The starting design was a helical minibinder of 82 residues, set against a TRASH domain-containing protein from Thermoprotei.

Target: MKIIVNGKEAGTKETGCAICGSDWGSYYAKVDGEELFFCCDICAKEFSNMIQEVKNRTNWNKIDEVNIRGNWSMGRHVMARSGVQRYYFYITFDEDGNIRTFKPE

Starting binder: GMADRIAEFFRNMIEHMEGEEADLVDDAMKKIMKAMKKGKGEAMKAIKEVIEEFKKKAPHFRPHLFNDMVAELKDFIEELDQ

Here is the predicted structure of the unmutated complex.
């Protein structure tokens, strides 16, 4: 999966947290069989919940790319891609990494 | 003004916090507010110091909230630097 956060590649220790882009922290979790870097377990839960929600709404089997803009407090605008198909949405999370708002755009 | 925006942002974040986490953020807010009264240069210096302290301390608390605060503080620096 290709991950862009606020205009920069993300998802590895070298590139930053897959949801917030931060280079600090030391949490790793598998999402869709791929080990990704996160700043903490809550960011990992956010990302995993987001991926599952996209799959549920689109019926996609695989997500090839996500492009994330924003932050926790203001919410995030996301483009998800599977092949030539794109899905745009706004998402916010609570303090525990559960989805608070999901709004297709 | 900007001082009010910074204070309100921090107060809203502190409502999600307790104990040492809340104390750290409250101390940071007070440091920035005090520096804002002294002028733009002192404010920017204080904000940069808080960013570095937040980066250092974040792994001991909830990093996702600290990342959000750091991002907002960087935006405040850019606004002041205009």
């Amino acid at each position: 999966m290709k991950i862009i956060v606020n205009g920069k590649e993300a998802g590895t220790k070298e590139t930053g947290c897959a949801i917030c882009g931060s280079d600090w922290g030391s949490y790793y979790a598998k999402v869709d069989g791929e080990e990704l870097f996160f700043c903490c377990d809550i960011c990992a839960k956010e990302f995993s919940n987001m991926i599952q929600e996209v799959k549920n709404r689109t019926n996609w089997n695989k997500i090839d790319e996500v492009n994330i803009r924003g932050n926790w407090s203001m919410g995030r605008h996301v483009m998800a891609r599977s092949g030539v198909q794109r899905y745009y949405f706004y998402i916010t999370f609570d303090e525990d990494g559960n989805i608070r708002t999901f709004k297709p755009e | 003004g900007m001082a009010d925006r910074i204070a309100e942002f921090f107060r809203n974040m502190i409502e999600h916090m307790e104990g040492e986490e809340a104390d750290l953020v409250d101390d940071a807010m007070k440091k920035i507010m005090k520096a804002m009264k002294k002028g733009k240069g002192e404010a920017m210096k204080a904000i940069k110091e808080v960013i570095e302290e937040f980066k250092k301390k974040a792994p001991h608390f909830r990093p996702h909230l600290f990342n959000d605060m750091v991002a907002e503080l960087k935006d405040f620096i850019e606004e002041l630097d205009q």

The binder lay across a surface made mostly of loops, with two target tryptophans as landmarks. Target Trp24 met Lys55 and Ala58 from the binder's third helix, and Asn67 and Val70 from its fourth. Target Trp72 met Met13 and His16 from the first helix, and Leu65 and Asp68 from the fourth. Every structure and outcome here came from a prediction model, and none was measured.

Each step made a few substitutions in the best design so far, which I'll call the reference. Substitutions always refer to the binder.

## Step 1: Positions 64, 67 and 75

We began with H64F + N67H + D75N, all in the fourth helix. His64 had touched target Ile42 and hydrogen-bonded to the Glu95 backbone, Asn67 had hydrogen-bonded to target Ser22 and Trp24, and Asp75 had no lasting partner.

The combination was expected to enhance affinity and became the reference. Phe64 nestled against target Ile42, Trp72 and Glu95, while His67 kept a bond to Ser22 and reached Cys39. Salt bridges appeared from binder Asp68 to target Arg76 and from binder Lys74 to target Asp23. A nonpolar ring plausibly suited the patch beside Trp72, though no substitution was tested alone.

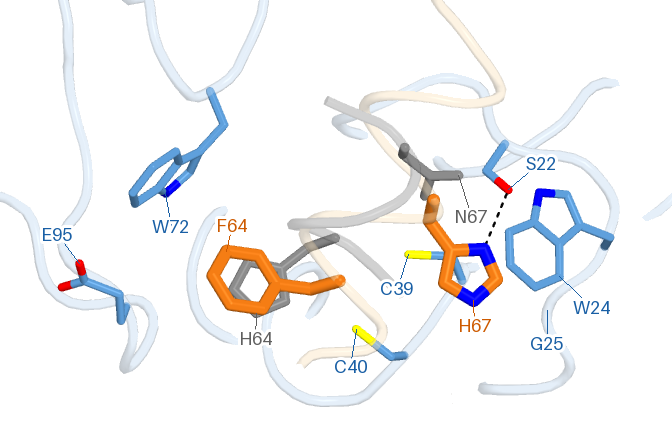
H64F + N67H near target Ser22, Trp24, Trp72 and Glu95, with old side chains gray, new ones orange and target residues blue. Dashes in these pictures mark polar contacts in a single prediction; the text counts only contacts that most of the models share.

## Step 2: Positions 64 and 68

F64W + D68M enlarged the ring beside target Ile42 and Trp72, and replaced the aspartate that bonded to Arg76 and the Trp72 backbone.

By the model, this variant was far less likely to bind. It could not be placed reliably. Methionine cannot form a salt bridge, and tryptophan may have been too bulky.

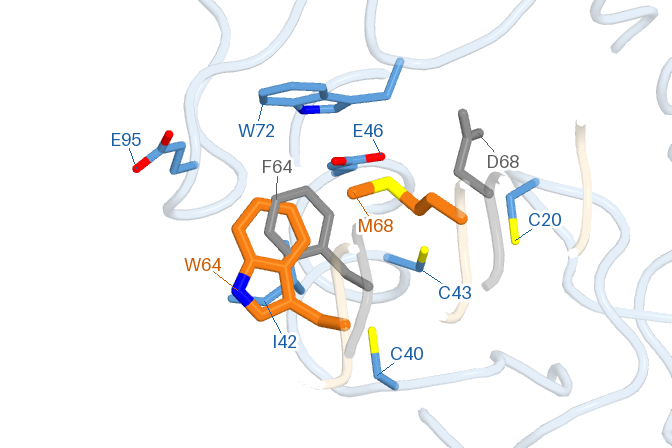
F64W + D68M near target Ile42, Trp72 and Glu95.

## Step 3: Positions 13 and 64

Next came M13F + F64H. Met13 now rested against target Ser73, and Phe64 against Ile42, Trp72 and Glu95.

The result was inferior by the score, with an uncertain binding position. Restoring histidine may have given up nonpolar contact, or phenylalanine may have fitted poorly beside the polar Ser73.

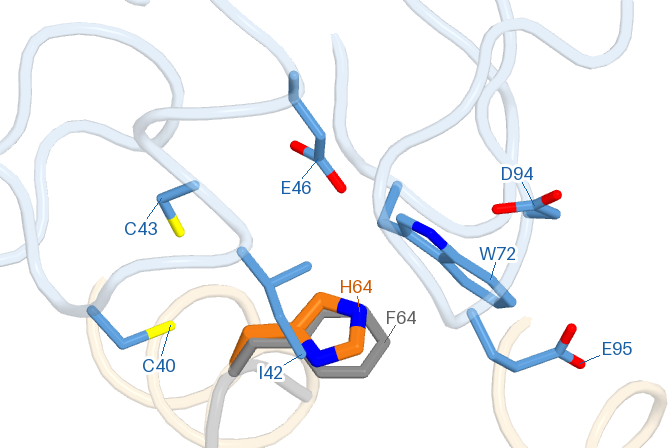
F64H near target Ile42, Trp72 and Glu95.

## Step 4: Positions 12 and 55

N12Y + K55F put aromatic rings where Asn12 had touched target Met74 and Lys55 had lain along Trp24.

Affinity was expected to fall sharply, and no dependable complex emerged. Lysine's flexible chain can drape over an indole ring as a rigid phenylalanine may not, and tyrosine may have crowded Met74.

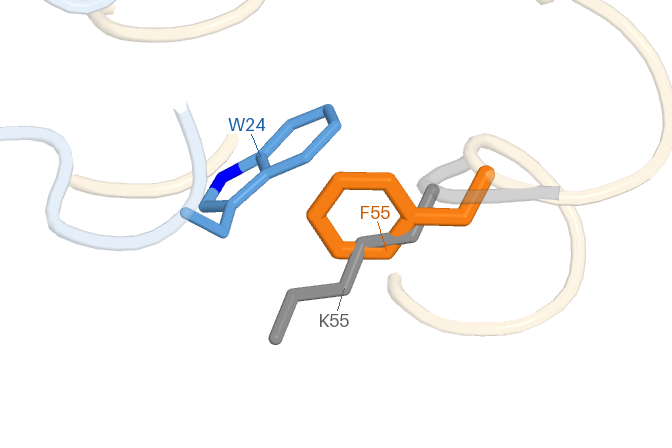
K55F beside target Trp24, overlaid on the earlier design's pose.

## Step 5: Positions 8, 55 and 66

In E8R + K55V + F66Q, Glu8 had grazed target Met74, Lys55 had leaned on Trp24, and Phe66 had only brushed that ring.

This proved far inferior by the score, and the model found no convincing placement. Valine lacks lysine's reach, while losing Phe66 may have loosened the binder's own packing.

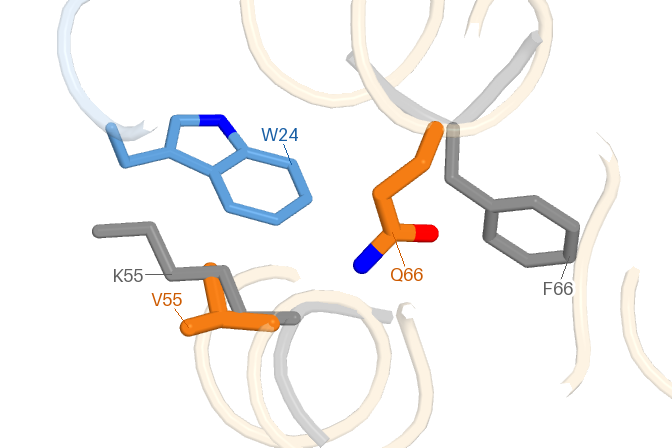
K55V + F66Q beside target Trp24, overlaid on the earlier design's pose.

## Step 6: Positions 13 and 68

M13H + D68E altered the methionine against target Ser73 and the aspartate that held Arg76 and the Trp72 backbone.

The pair was expected to enhance affinity greatly, and both substitutions were carried forward. His13 hydrogen-bonded to target Asn71 and Ser73. Glu68, one carbon longer, kept the aspartate's polar bonds and touched Cys20 and Asn71. Binder His16 also bonded to the Ser73 backbone, although His67 lost its side-chain bond to Ser22. The likely lesson was that this polar target loop rewarded hydrogen-bonding partners.

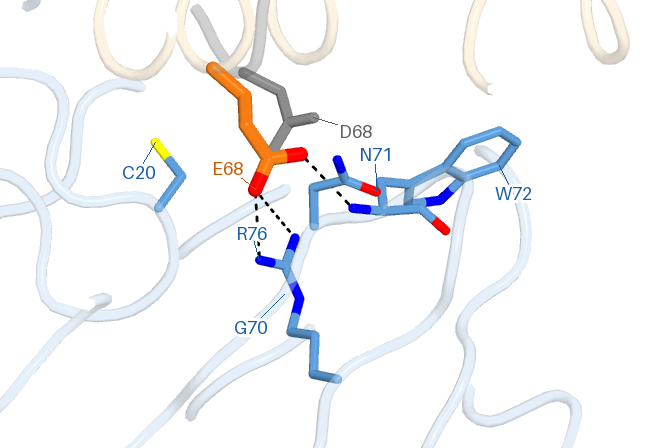
D68E near target Cys20, Asn71, Trp72 and Arg76.

## Step 7: Positions 68, 70 and 74

E68M + V70P + K74L replaced the partners of target Arg76, Trp24 and Asp23, respectively.

The model judged binding much less likely and settled on no clear arrangement. Two salt bridges had become impossible, and proline tends to break a helix, so any of the three could have been responsible.

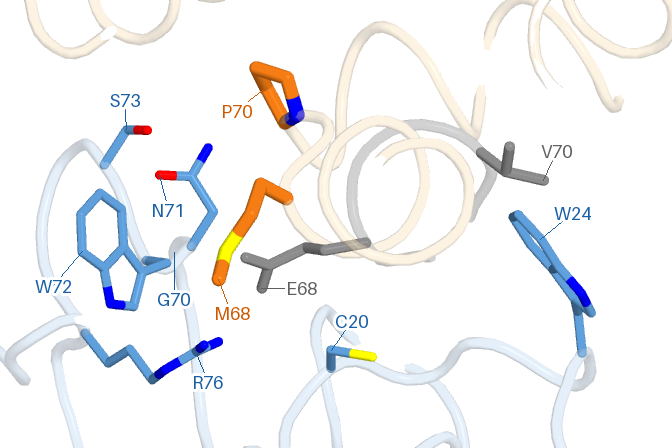
E68M + V70P near target Trp24, Trp72 and Arg76, overlaid on the earlier design's pose.

## Step 8: Positions 12 and 71

With N12A + A71L, the asparagine touching target Met74 shrank, and the alanine against target Ser22 grew.

This was expected to reduce affinity. Ala12 still reached Met74, but Leu71 met Gly21 instead of Ser22. Binder His13 lost target Asn71, and the His67 backbone lost its bond to Ser22. Perhaps leucine wedged the helix away from the loop.

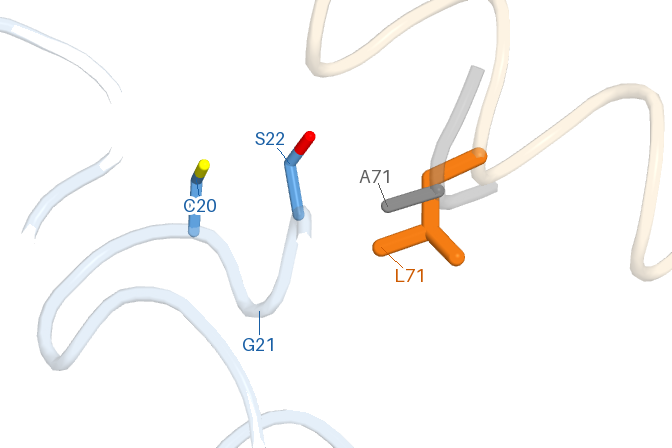
A71L near target Cys20, Gly21 and Ser22.

## Step 9: Positions 5 and 15

R5E + E15A changed two first-helix residues, neither in regular contact with the target.

The variant came out far inferior by the score and had no trustworthy binding position. Contacts did not explain this, though altered charges might have disturbed the helix.

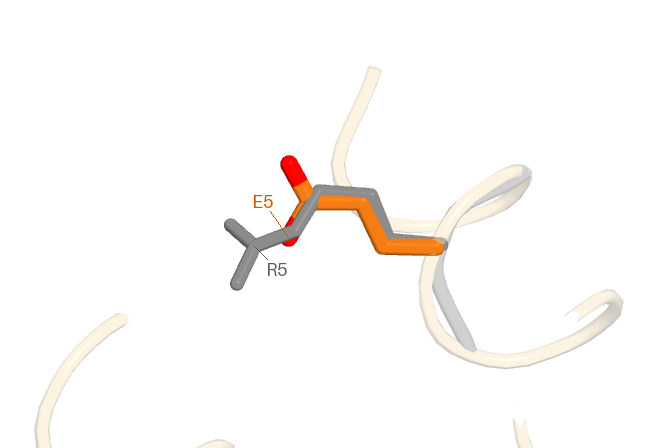
R5E, overlaid on the earlier design's pose, with no target residue near enough to draw.

## Step 10: Positions 63 and 76

P63K + F76W concerned opposite ends of the fourth helix, where neither residue consistently touched the target.

A large reduction in affinity was expected, and the placement was unreliable. Proline often suits a helix's first turn, and tryptophan needs extra room, so the binder's own shape may have suffered.

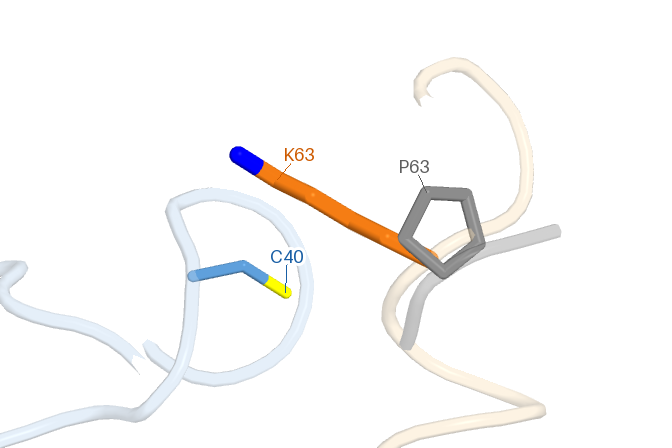
P63K near target Cys40.

## Step 11: Positions 12 and 26

N12G + D26S removed the side chain touching target Met74 and changed a second-helix aspartate with no target partner.

By the model, this design was more likely to bind, and it became the reference. Gly12 only skimmed Ser73 and Met74, and Ser26 stayed clear of the target. No new bond accounted for the gain.

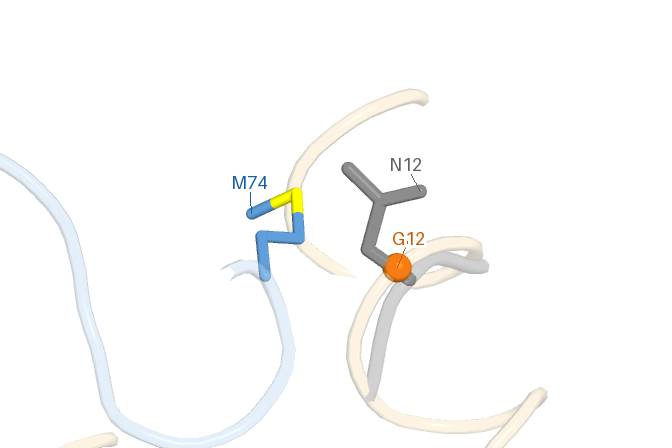
N12G beside target Met74.

## Step 12: Positions 4, 54 and 63

In D4E + F54I + P63K, only Phe54 had been touching the target, and only faintly, at Trp24.

The score ranked this far inferior. Ile54 still grazed Trp24 and Lys63 brushed target Cys40, but binder Ala58 lost contact with Trp24. Phe54 may have helped position the third helix, although P63K was also a suspect.

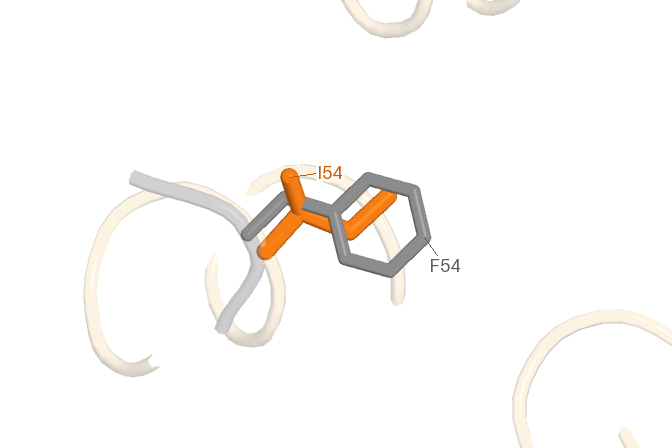
F54I, with no target residue near enough to draw.

## Step 13: Positions 11, 29 and 32

R11D + M29K + I32V changed three residues in the first two helices, all without stable target contacts.

The result was superior by the score and took over as the reference. The new residues stayed off the target too, so any benefit was presumably indirect, through the binder's packing or charge distribution.

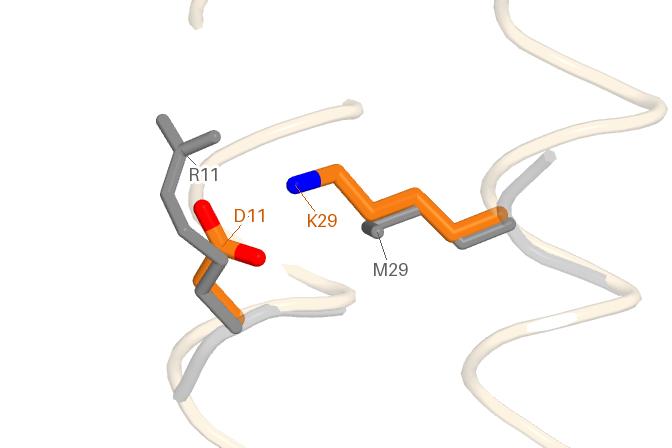
R11D + M29K, with no target residue near enough to draw.

## Step 14: Positions 18, 36 and 54

E18S + M36L + F54I combined loop and second-helix positions away from the interface with the phenylalanine that brushed target Trp24.

Affinity was expected to drop steeply. Ile54 kept that faint contact, and binder His16 even gained one with target Trp72. The contacts offered no explanation, but F54I had again accompanied a large loss.

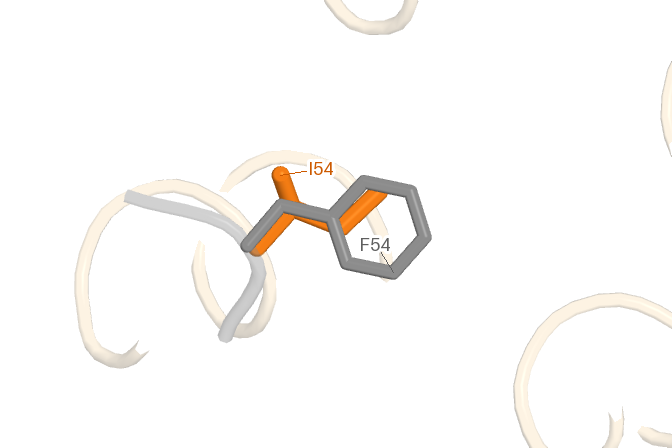
F54I, with no target residue close enough to show.

## Step 15: Positions 54 and 63

F54I + P63K revisited Phe54, at the edge of target Trp24, and Pro63, which had no persistent partner.

Binding was far less likely, by the model, which could not position the variant with confidence. Each substitution had also fared badly without the other, suggesting structural roles for both original residues, though neither was changed alone.

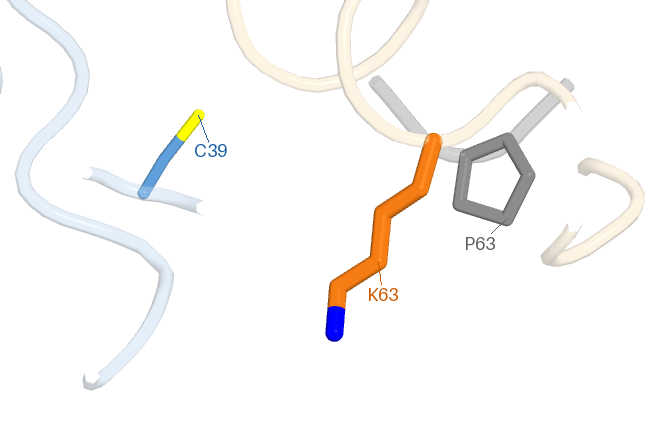
P63K near target Cys39, overlaid on the earlier design's pose.

## Step 16: Positions 47 and 52

I47M + E52A altered two third-helix residues that lay off the interface.

This variant was inferior by the score. Neither new side chain engaged the target, leaving the cause unclear.

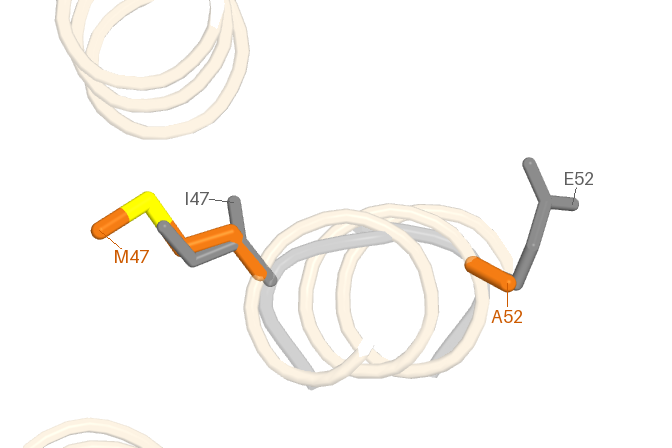
I47M + E52A, with no target residue near enough to draw.

## Step 17: Positions 67 and 72

In H67Y + E72N, His67 had touched target Trp24 and Cys39 and hydrogen-bonded to the Trp24 backbone, while Glu72 had bonded to target Asn71.

The pair was expected to reduce affinity. Tyr67 kept both packing contacts but not the bond to Trp24, and Asn72 switched to target Asn6. Binder His13 also lost its hydrogen bonds to Asn71 and Ser73. The thinner polar network probably explained the decline.

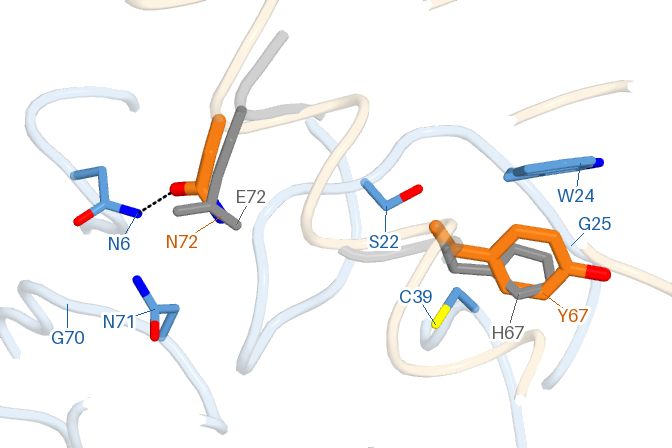
H67Y + E72N near target Asn6, Trp24, Cys39 and Asn71.

## The final design

The best design came from step 13 and carried the substitutions of steps 1, 6, 11 and 13. It was far superior to the start by the score, with a confidently predicted interface.

Final binder: GMADRIAEFFDGHIEHMEGEEADLVSDAKKKVMKAMKKGKGEAMKAIKEVIEEFKKKAPHFRPFLFHEMVAELKNFIEELDQ

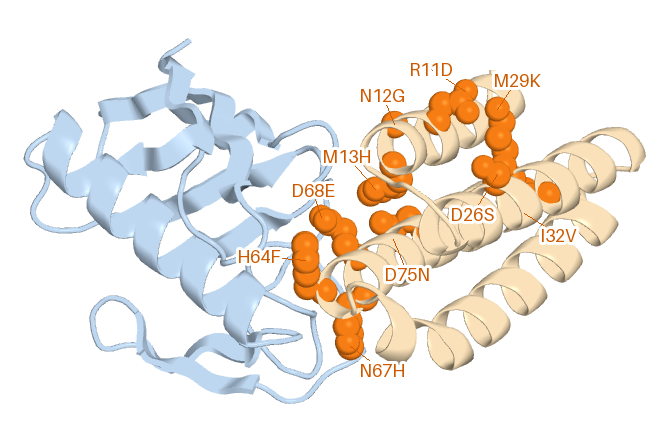
The final complex, with the target pale blue, the binder pale orange and side chains that differ from the start as orange spheres.

So what did this target want? The predictions favored cover for both its tryptophans: binder Lys55, Ala58, His67 and Val70 around Trp24, and nonpolar Phe64 and Leu65 against Trp72. They favored hydrogen-bonding partners for the target loop from Asn71 to Ser73, supplied by His13, His16, Glu68 and Glu72. Opposite charges completed the interface, with binder Glu68, Lys74, Arg62 and Glu78 meeting target Arg76, Asp23, Glu95 and Lys8, respectively. Small residues appeared to suit binder positions 12 and 71.

The predictions disfavored variants with methionine at 68, extra bulk at 64, 67 or 71, proline within the fourth helix at 70, or replacements for Lys55, Phe54 or Pro63. Because substitutions always came in groups, these preferences remained inferences about the individual positions.